# Editing a minibinder against an Arthrobacter Htaa domain-containing protein

The target was an Htaa domain-containing protein from Arthrobacter, of which the sequence used may represent a single domain. Its binding site combined hydrophobic side chains from helices, strands and loops with glycine-containing stretches of accessible backbone.

Target sequence: MGAGILWPIKTSLTAYIESLDDGRIDVKEPAERRPEGFWFPLREGEAASGSGGSMEFAGSVRLSGHWGMLDVEFQDPRVDFDDAGAVLLIRERGGSNQERFVAISRLTRQPETSTGAASFATVLTGEGAFLLGGQYPAGTALSPVMLYPAIP

Starting minibinder, 71 residues: SMERMLRRILRELSEENGFTRIQEEYLVYKVLKYMRKNGLENLSSEDLRELAEAFVETVKKMRRHMPGIDN

Computed backbone of the complex, before any changes:
Amino acid sequence: MGAGILWPIKTSLTAYIESLDDGRIDVKEPAERRPEGFWFPLREGEAASGSGGSMEFAGSVRLSGHWGMLDVEFQDPRVDFDDAGAVLLIRERGGSNQERFVAISRLTRQPETSTGAASFATVLTGEGAFLLGGQYPAGTALSPVMLYPAIP
Amino acid sequence: SMERMLRRILRELSEENGFTRIQEEYLVYKVLKYMRKNGLENLSSEDLRELAEAFVETVKKMRRHMPGIDN
């Protein structure tokens, strides 16, 4: 298991999308869909800082349905660590500045797991809530993010 | 302007349907994006309302059928 994050996003939501006549889940390399969720490998050449600043991952997962009323792309996730925990960001789609990232959720470290991964509870920000069509308020829990390999 | 008119229509429809301010802003964003993509530049007030209502009905369907806050 190389370095990366494994993230189901929100399992009930992805199941719902797949139930829609026009529902789509599009996965773009180097991201891949696994039974446990979506894998986003750590971006080469932008390796995590030795001092724990930021980790950038690569690939995208796009969820769409309802004639595009729901249409969100989790592109090139980035995790920024701070004293209280971490923030998950994604690249802003279609903007004039492709280097802009949007903080979509707050990450909180969970107790140690036996899988060799660091587990983070995930809670939507206001920006994340907007990207999901306002169907879930800020503060809504998403599926946990699993970071490989485990960090201290 | 057409954007101002749209915002007024969606303010009314959001209040009628109990949408949050985030949902209202999302609707404005999506309707404007649709209009721009399809070259809809000079809609009458009546046509604009009809379009907005179609988008509102889709949000109502999503709210009714999408999974709740708990996993």
């Amino acid at each position: 298991m190389g370095a990366g994050i494994l993230w189901p996003i929100k399992t009930s939501l992805t199941a719902y999308i797949e139930s829609l006549d026009d529902g789509r889940i599009d996965v773009k390399e180097p991201a891949e869909r696994r039974p446990e969720g979506f894998w986003f490998p750590l971006r080469e050449g932008e390796a995590a800082s030795g001092s724990g600043g930021s980790m950038e991952f690569a690939g995208s997962v796009r969820l769409s349905g309802h004639w595009g009323m729901l249409d969100v792309e989790f592109q090139d996730p980035r995790v920024d660590f701070d004293d209280a925990g971490a923030v998950l960001l994604i690249r802003e789609r279609g903007g004039s500045n492709q280097e802009r990232f949007v903080a979509i959720s707050r990450l909180t470290r969970q107790p140690e797991t036996s899988t060799g991964a660091a587990s983070f509870a995930t809670v939507l920000t206001g920006e994340g809530a907007f990207l999901l069509g306002g169907q879930y308020p800020a503060g809504t829990a998403l599926s946990p993010v699993m970071l490989y390999p485990a960090i201290p | 302007s057409m954007e101002r008119m749209l915002r007024r229509i969606l303010r009314e429809l959001s209040e009628e349907n109990g949408f949050t301010r985030i949902q209202e802003e999302y609707l404005v964003y999506k309707v404007l994006k649709y209009m721009r993509k399809n070259g809809l530049e000079n809609l009458s007030s009546e046509d604009l309302r009809e379009l907005a209502e179609a988008f509102v009905e889709t949000v109502k369907k999503m709210r009714r059928h999408m999974p709740g806050i708990d996993n």

All structures and binding outcomes described here were computed, and none was measured in an assay.

In the starting model, the binder's second helix lay against target Met69 and Phe130, and its third helix against target His66 and Met69. Its C-terminal tail ran past target Lys10, Ser12 and Tyr136. Each step applied edits to the best design so far, termed the template.

## 1. Y26M/I69N

Relative to the starting design, Y26M/I69N was likely to be highly detrimental to binding. Binder Tyr26 had rested against target Met69, Phe130 and Gly133 and hydrogen-bonded to the Met69 backbone. In the tail, Ile69 had touched target Pro137 and Thr140, with a backbone hydrogen bond to Lys10. The variant could not be placed reliably on the target, and neither edit could be blamed alone. Both were discarded.

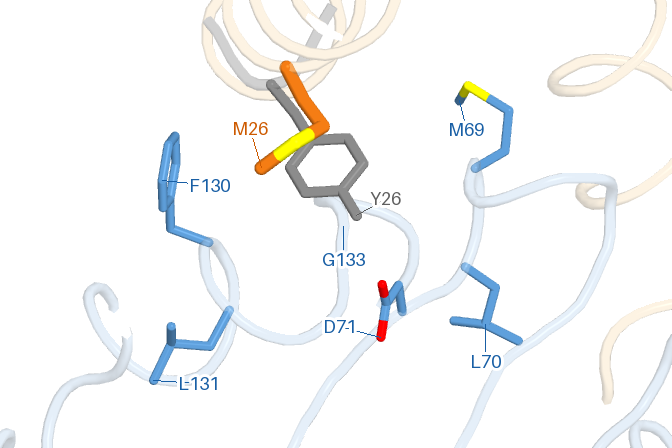
Y26M, with the old side chain in gray, the new one in orange and target residues, including Met69, Phe130 and Gly133, in blue. Only one of the repeated predictions is pictured each time, with dashes for its possible hydrogen bonds; the text counts only contacts that most of the models share.

## 2. V59F

Introduced into the third helix, V59F improved the predicted affinity. Like the valine, the phenylalanine leaned on target Met69, but new contacts appeared around it: binder Leu27 reached target Met69, binder Met62 reached target Leu70, and binder Gln23 hydrogen-bonded to the backbone of target Gly134. The larger ring may have filled out the interface and helped seat both helices. This variant became the template.

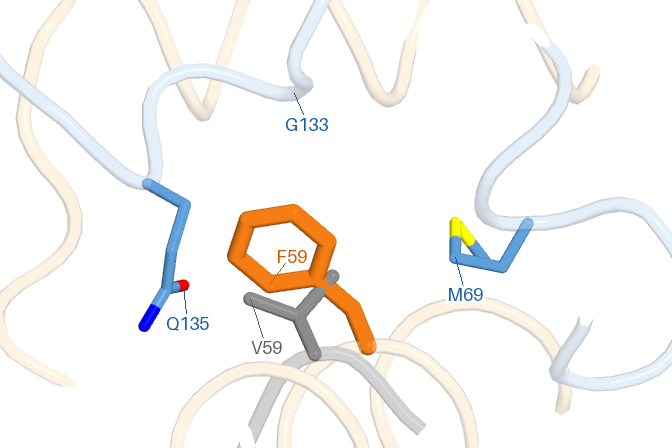
V59F beside target Met69, Gly133 and Gln135.

## 3. I22M

I22M probably made little difference to predicted binding. In the second helix, Ile22 had contacted only target Phe130, whereas the longer, more flexible methionine also reached Gly126, Ala129 and Gly134. The wider footprint brought no evident benefit, and the template was unchanged.

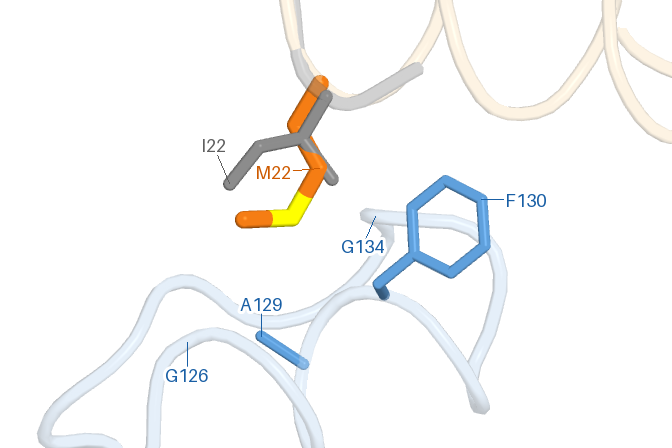
I22M with target Gly126, Ala129, Phe130 and Gly134.

## 4. M62K/R63Q

In this binder, M62K/R63Q reduced modelled binding. On the third helix, Lys62 kept the methionine's contacts with target His66, Met69 and Leu70 and added a hydrogen bond to the Gly133 backbone. Binder residue 63 only grazed target Gln135, before and after. Placing a charge among hydrophobic side chains may have cost more than the new bond returned, although the edits were not separated. Neither was kept.

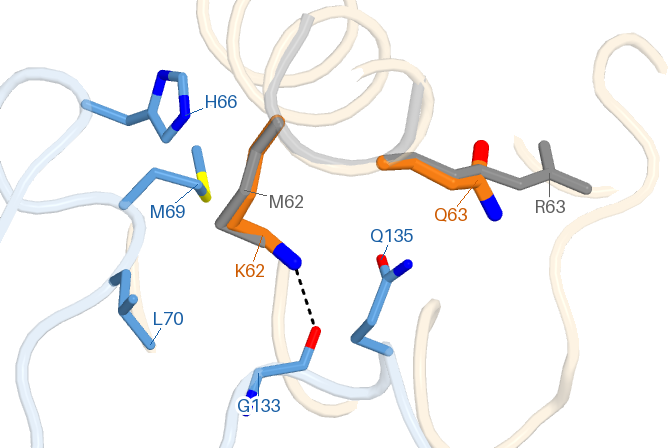
M62K/R63Q with target His66, Met69, Leu70, Gly133 and Gln135.

## 5. Y26R

With the template as the baseline, Y26R sharply lowered the computed affinity. The tyrosine had bridged target Met69 and Phe130, and with arginine no dependable binding mode emerged. Arginine can donate hydrogen bonds, but its charged, flexible side chain presumably could not replace an aromatic ring between these nonpolar neighbours. The edit was rejected.

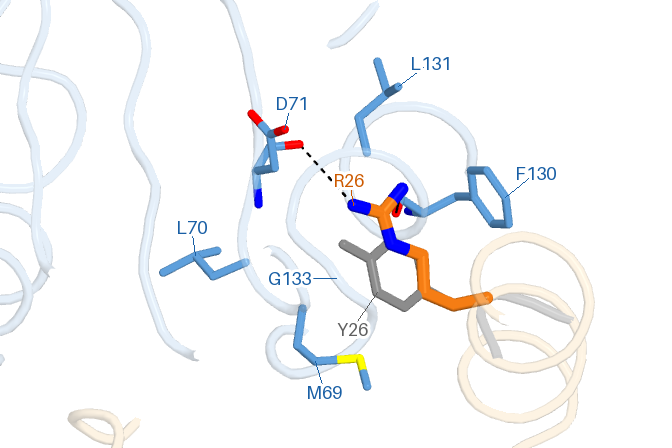
Y26R among target residues including Met69, Asp71, Phe130 and Gly133.

## 6. Q23L/F59H

Q23L/F59H was predicted to be strongly detrimental relative to the template. Binder Leu23 could not make the glutamine's hydrogen bond to the target Gly134 backbone, and His59 exchanged packing against target Met69 for a hydrogen bond to Gln135. Binder Thr58 and Met62 also lost contact with target His66 and Leu70, respectively. Removing a polar anchor and making a hydrophobic position more polar could each have contributed. The template stood.

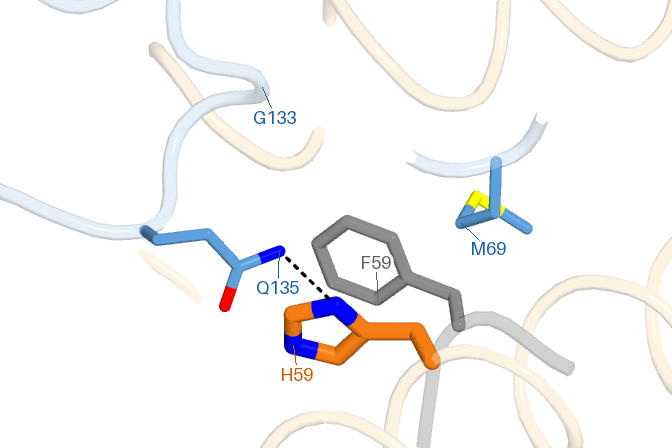
F59H beside target Met69, Gly133 and Gln135.

## 7. I22M/I69A

Introduced together, I22M/I69A gave an improved affinity in the model. Binder Met22 again spread across target Gly126, Ala129, Phe130 and Gly134. In the tail, Ala69 gave up the isoleucine's packing against target Pro137 and Thr140 but regained a backbone hydrogen bond to Lys10 that the template lacked. Because I22M alone had been neutral on the same template, the gain appeared to require the alanine, either by itself or with the methionine. Both edits were carried forward.

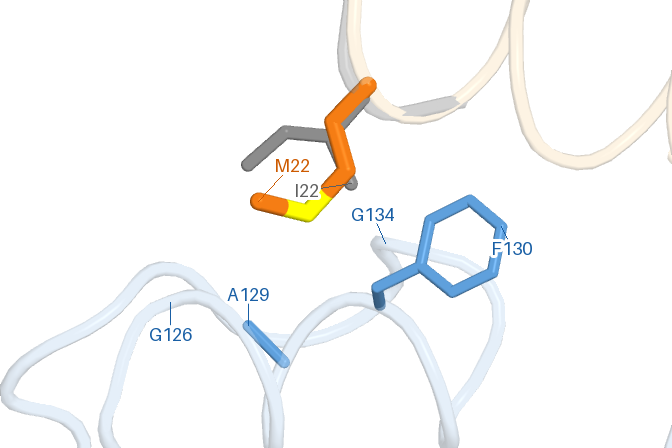
I22M against target Gly126, Ala129, Phe130 and Gly134.

## 8. N71S

N71S probably made no appreciable difference to computed binding. The binder's terminal asparagine had formed backbone hydrogen bonds with target Lys10 and Ser12, and serine retained only the latter. The lost bond apparently mattered little, as is plausible at a chain end. The template kept Asn71.

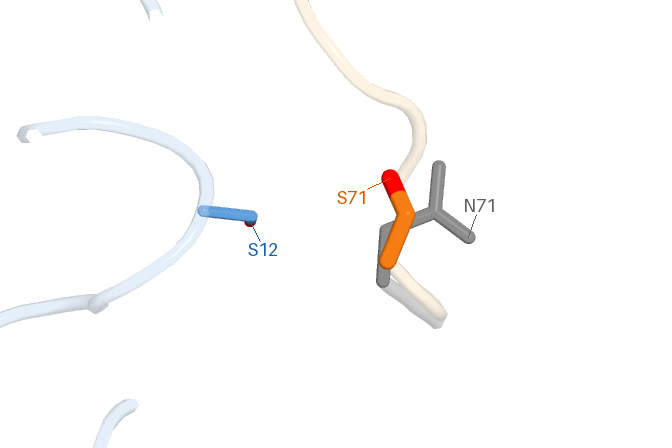
N71S next to target Ser12.

## 9. K30Q/N71L

In this binder, K30Q/N71L greatly reduced predicted binding. Lys30, on the second helix, had hydrogen-bonded to the backbone of target Gly68 and lain along Met69, whereas the shorter glutamine scarcely reached either. Binder Leu71 held no persistent contact, and Ala69 lost its bond to target Lys10. A new salt bridge between binder Lys33 and target Asp71 evidently did not compensate. The two edits' shares of the loss were unresolved, and both were dropped.

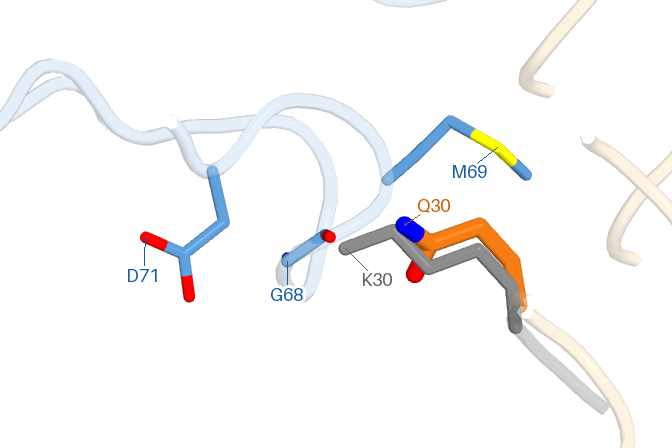
K30Q with target Gly68, Met69 and Asp71.

## 10. E25Y/A69P

E25Y/A69P kept the expected affinity near the template's baseline. Binder residue 25, on the second helix, merely brushed target Phe130 as either glutamate or tyrosine. Binder Pro69 preserved the backbone bond to target Lys10 and added packing against Tyr136 and Thr140. The tail thus seemed to accommodate a rigid residue, but the pair offered no clear advantage and was not adopted.

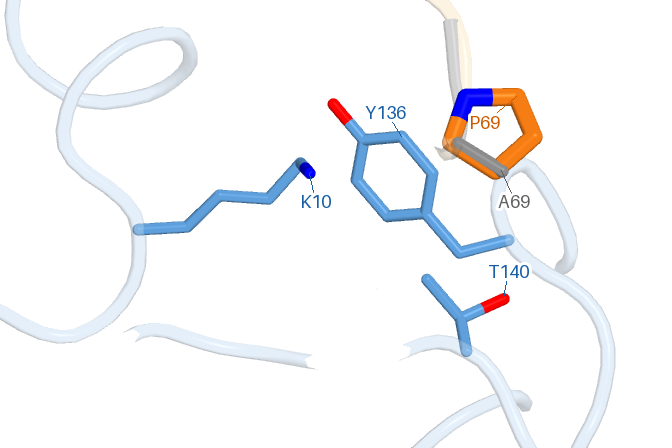
A69P with target Lys10, Tyr136 and Thr140.

## 11. M22S

Relative to the template, M22S was expected to be severely detrimental to binding. The methionine had covered target Gly126, Ala129, Phe130 and Gly134, while serine made only glancing contact with Phe130. Together with step 3, this suggested that the position needed hydrophobic bulk, which either isoleucine or methionine could supply. Met22 was retained.

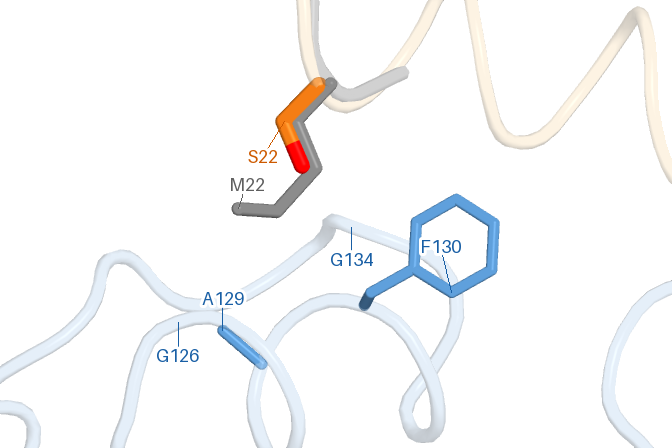
M22S facing target Gly126, Ala129, Phe130 and Gly134.

## 12. T58I/H65G

Introduced into the third helix, T58I/H65G improved the computed affinity. Binder Ile58 contacted target His66 and Met69, as the threonine had, while Gly65 largely gave up the histidine's contact with target Tyr16. Isoleucine may have matched the nonpolar surface better, or glycine may have eased the turn from helix into tail; the contacts did not settle the question. The pair entered the template.

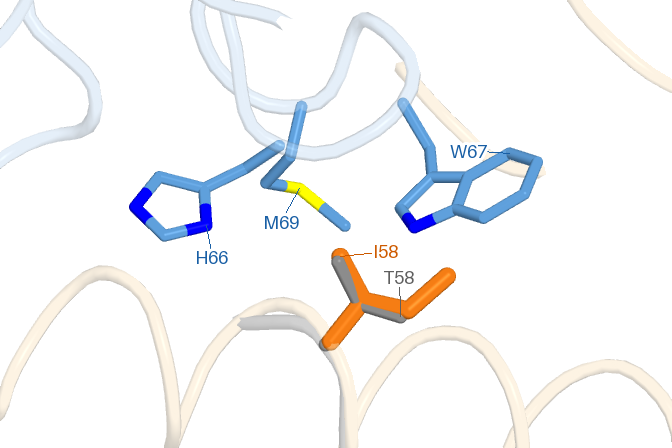
T58I beside target His66, Trp67 and Met69.

## 13. Y26P/K30H

Y26P/K30H probably impaired binding severely, according to the model. Binder Tyr26 and Lys30 had hydrogen-bonded to the backbone of target Met69 and Gly68, respectively, and the variant yielded no trustworthy arrangement of the complex. Proline removes the aromatic ring and tends to disrupt helices, while histidine lacks lysine's reach, so either could have been damaging. Neither was kept.

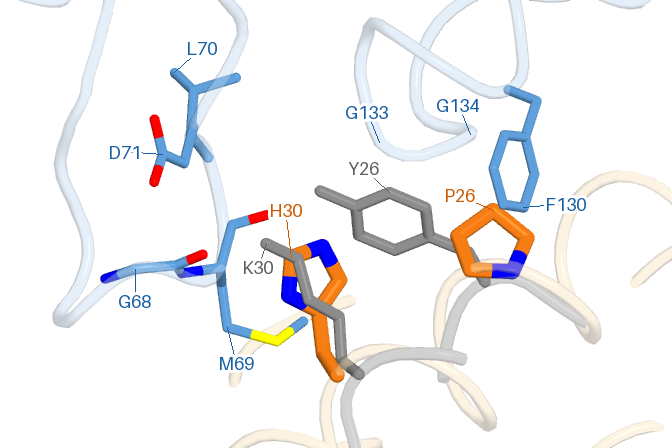
Y26P/K30H with target residues including Gly68, Met69, Phe130 and Gly133.

## 14. K30Y/K61L

In this binder, K30Y/K61L markedly reduced modelled binding. Tyr30 still lay against target Met69 but hydrogen-bonded to the backbone of Trp67 instead of Gly68. Binder residue 61 stayed at the fringe of target Tyr16 and His66. Elsewhere on the second helix, Met22 lost target Gly126 and Gln23 lost its hold on target Gly134, suggesting that the bulky ring had displaced the helix, although a role for K61L was not excluded. The template was unchanged.

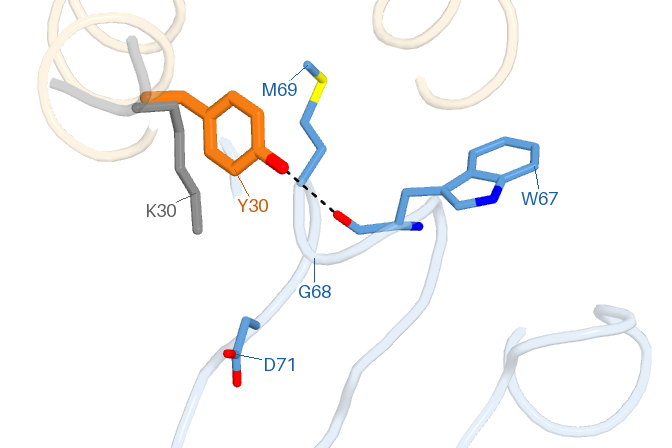
K30Y with target Trp67, Gly68, Met69 and Asp71.

## 15. F55K/N71Q

With the template as the baseline, F55K/N71Q left the predicted affinity about level. On the third helix, Lys55 maintained the phenylalanine's contact with target Met69, presumably through its aliphatic stem. Binder Gln71 lost the backbone bond to target Ser12 and only skimmed Gln135, while binder Gly68 and Ala69 lost their bonds to target Lys10. These tail bonds therefore seemed dispensable here, unless the edits offset each other. The pair was not adopted.

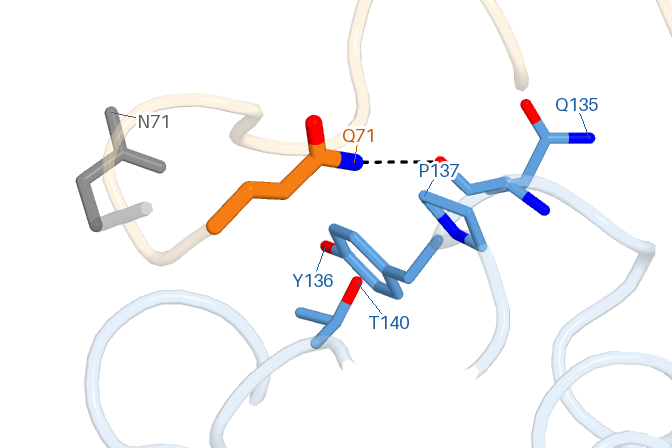
N71Q, with the old binder laid onto the new pose, near target Gln135, Tyr136, Pro137 and Thr140.

## 16. Y29R

Y29R was likely neutral for predicted binding relative to the template. On the second helix, arginine rested on target Phe130 as the tyrosine had, and binder Glu25 and Lys61 gained contacts with target Phe130 and His66, respectively. Unlike position 26, this position apparently did not need an aromatic ring. The template kept Tyr29.

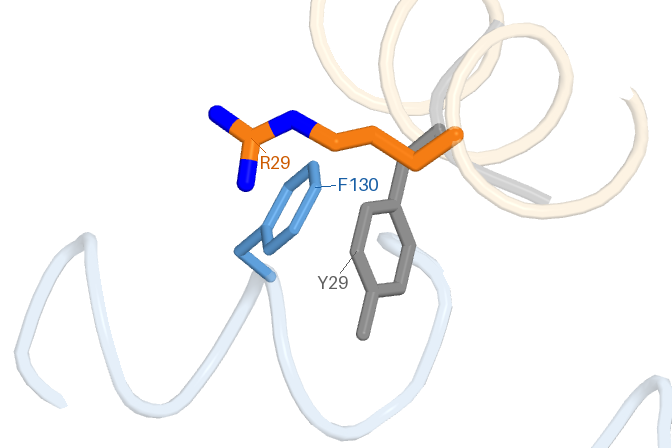
Y29R next to target Phe130.

## 17. I58V/R63T

Introduced into the binder, I58V/R63T roughly conserved the computed affinity. Val58 kept the contacts with target His66 and Met69 and added Trp67, while Thr63 touched target Gln135 as the arginine had. Binder Gln23 lost its hydrogen bond to target Gly134 without evident penalty. The largely preserved packing may explain the tolerance. Neither edit was carried forward.

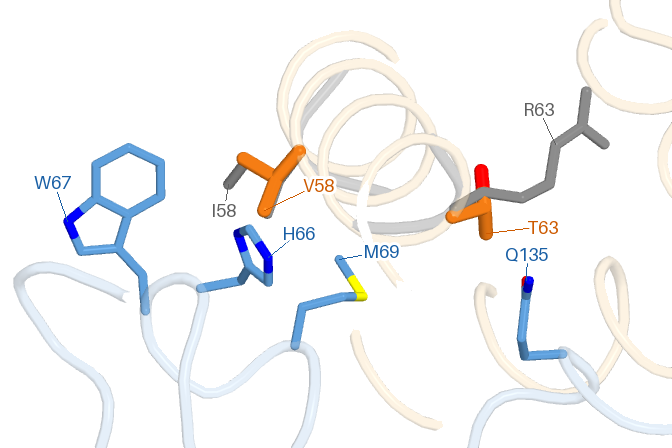
I58V/R63T with target His66, Trp67, Met69 and Gln135.

## The resulting design and the target's preferences

The best design was the template established in step 12, carrying I22M/T58I/V59F/H65G/I69A. It was predicted to bind far better than the starting design, and its interface was modelled with confidence.

Final sequence: SMERMLRRILRELSEENGFTRMQEEYLVYKVLKYMRKNGLENLSSEDLRELAEAFVEIFKKMRRGMPGADN

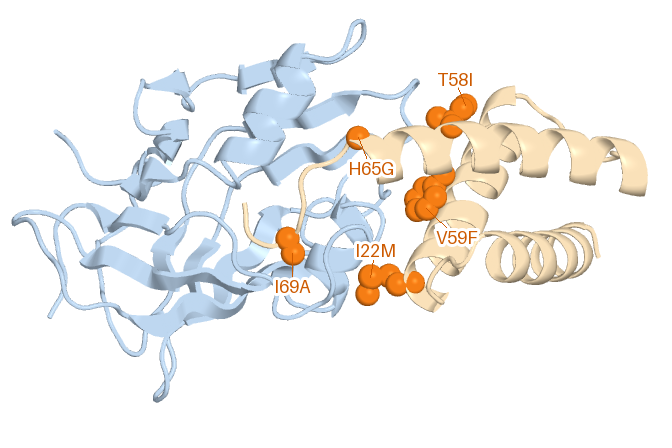
The whole final complex, with the target in pale blue, the binder in pale orange and side chains that differ from the start as orange spheres.

The predictions favored a binder that surrounded target Met69 with nonpolar surface and covered the patch around target Phe130. Binder Tyr26 linked these regions, supplying both an aromatic ring and a hydrogen bond to the target backbone. Around it, the preferred residues were phenylalanine at 59, a sizeable hydrophobic side chain at 22 and, on the evidence of paired edits only, methionine at 62, lysine at 30 and glutamine at 23. Isoleucine or valine served at 58 alongside glycine at 65, as did alanine or proline at 69. Binder positions 25, 29, 55, 63 and 71 each tolerated at least one substitution.

The predictions argued against replacing binder Tyr26 or putting a small polar residue at 22. Less directly, they disfavored a charge at 62, a polar ring at 59, leucine at 23, and shorter or bulkier substitutes for Lys30. Added contacts alone were an unreliable guide: new hydrogen bonds and a salt bridge appeared in variants that fared worse, whereas every predicted improvement preserved the packing around target Met69 and Phe130.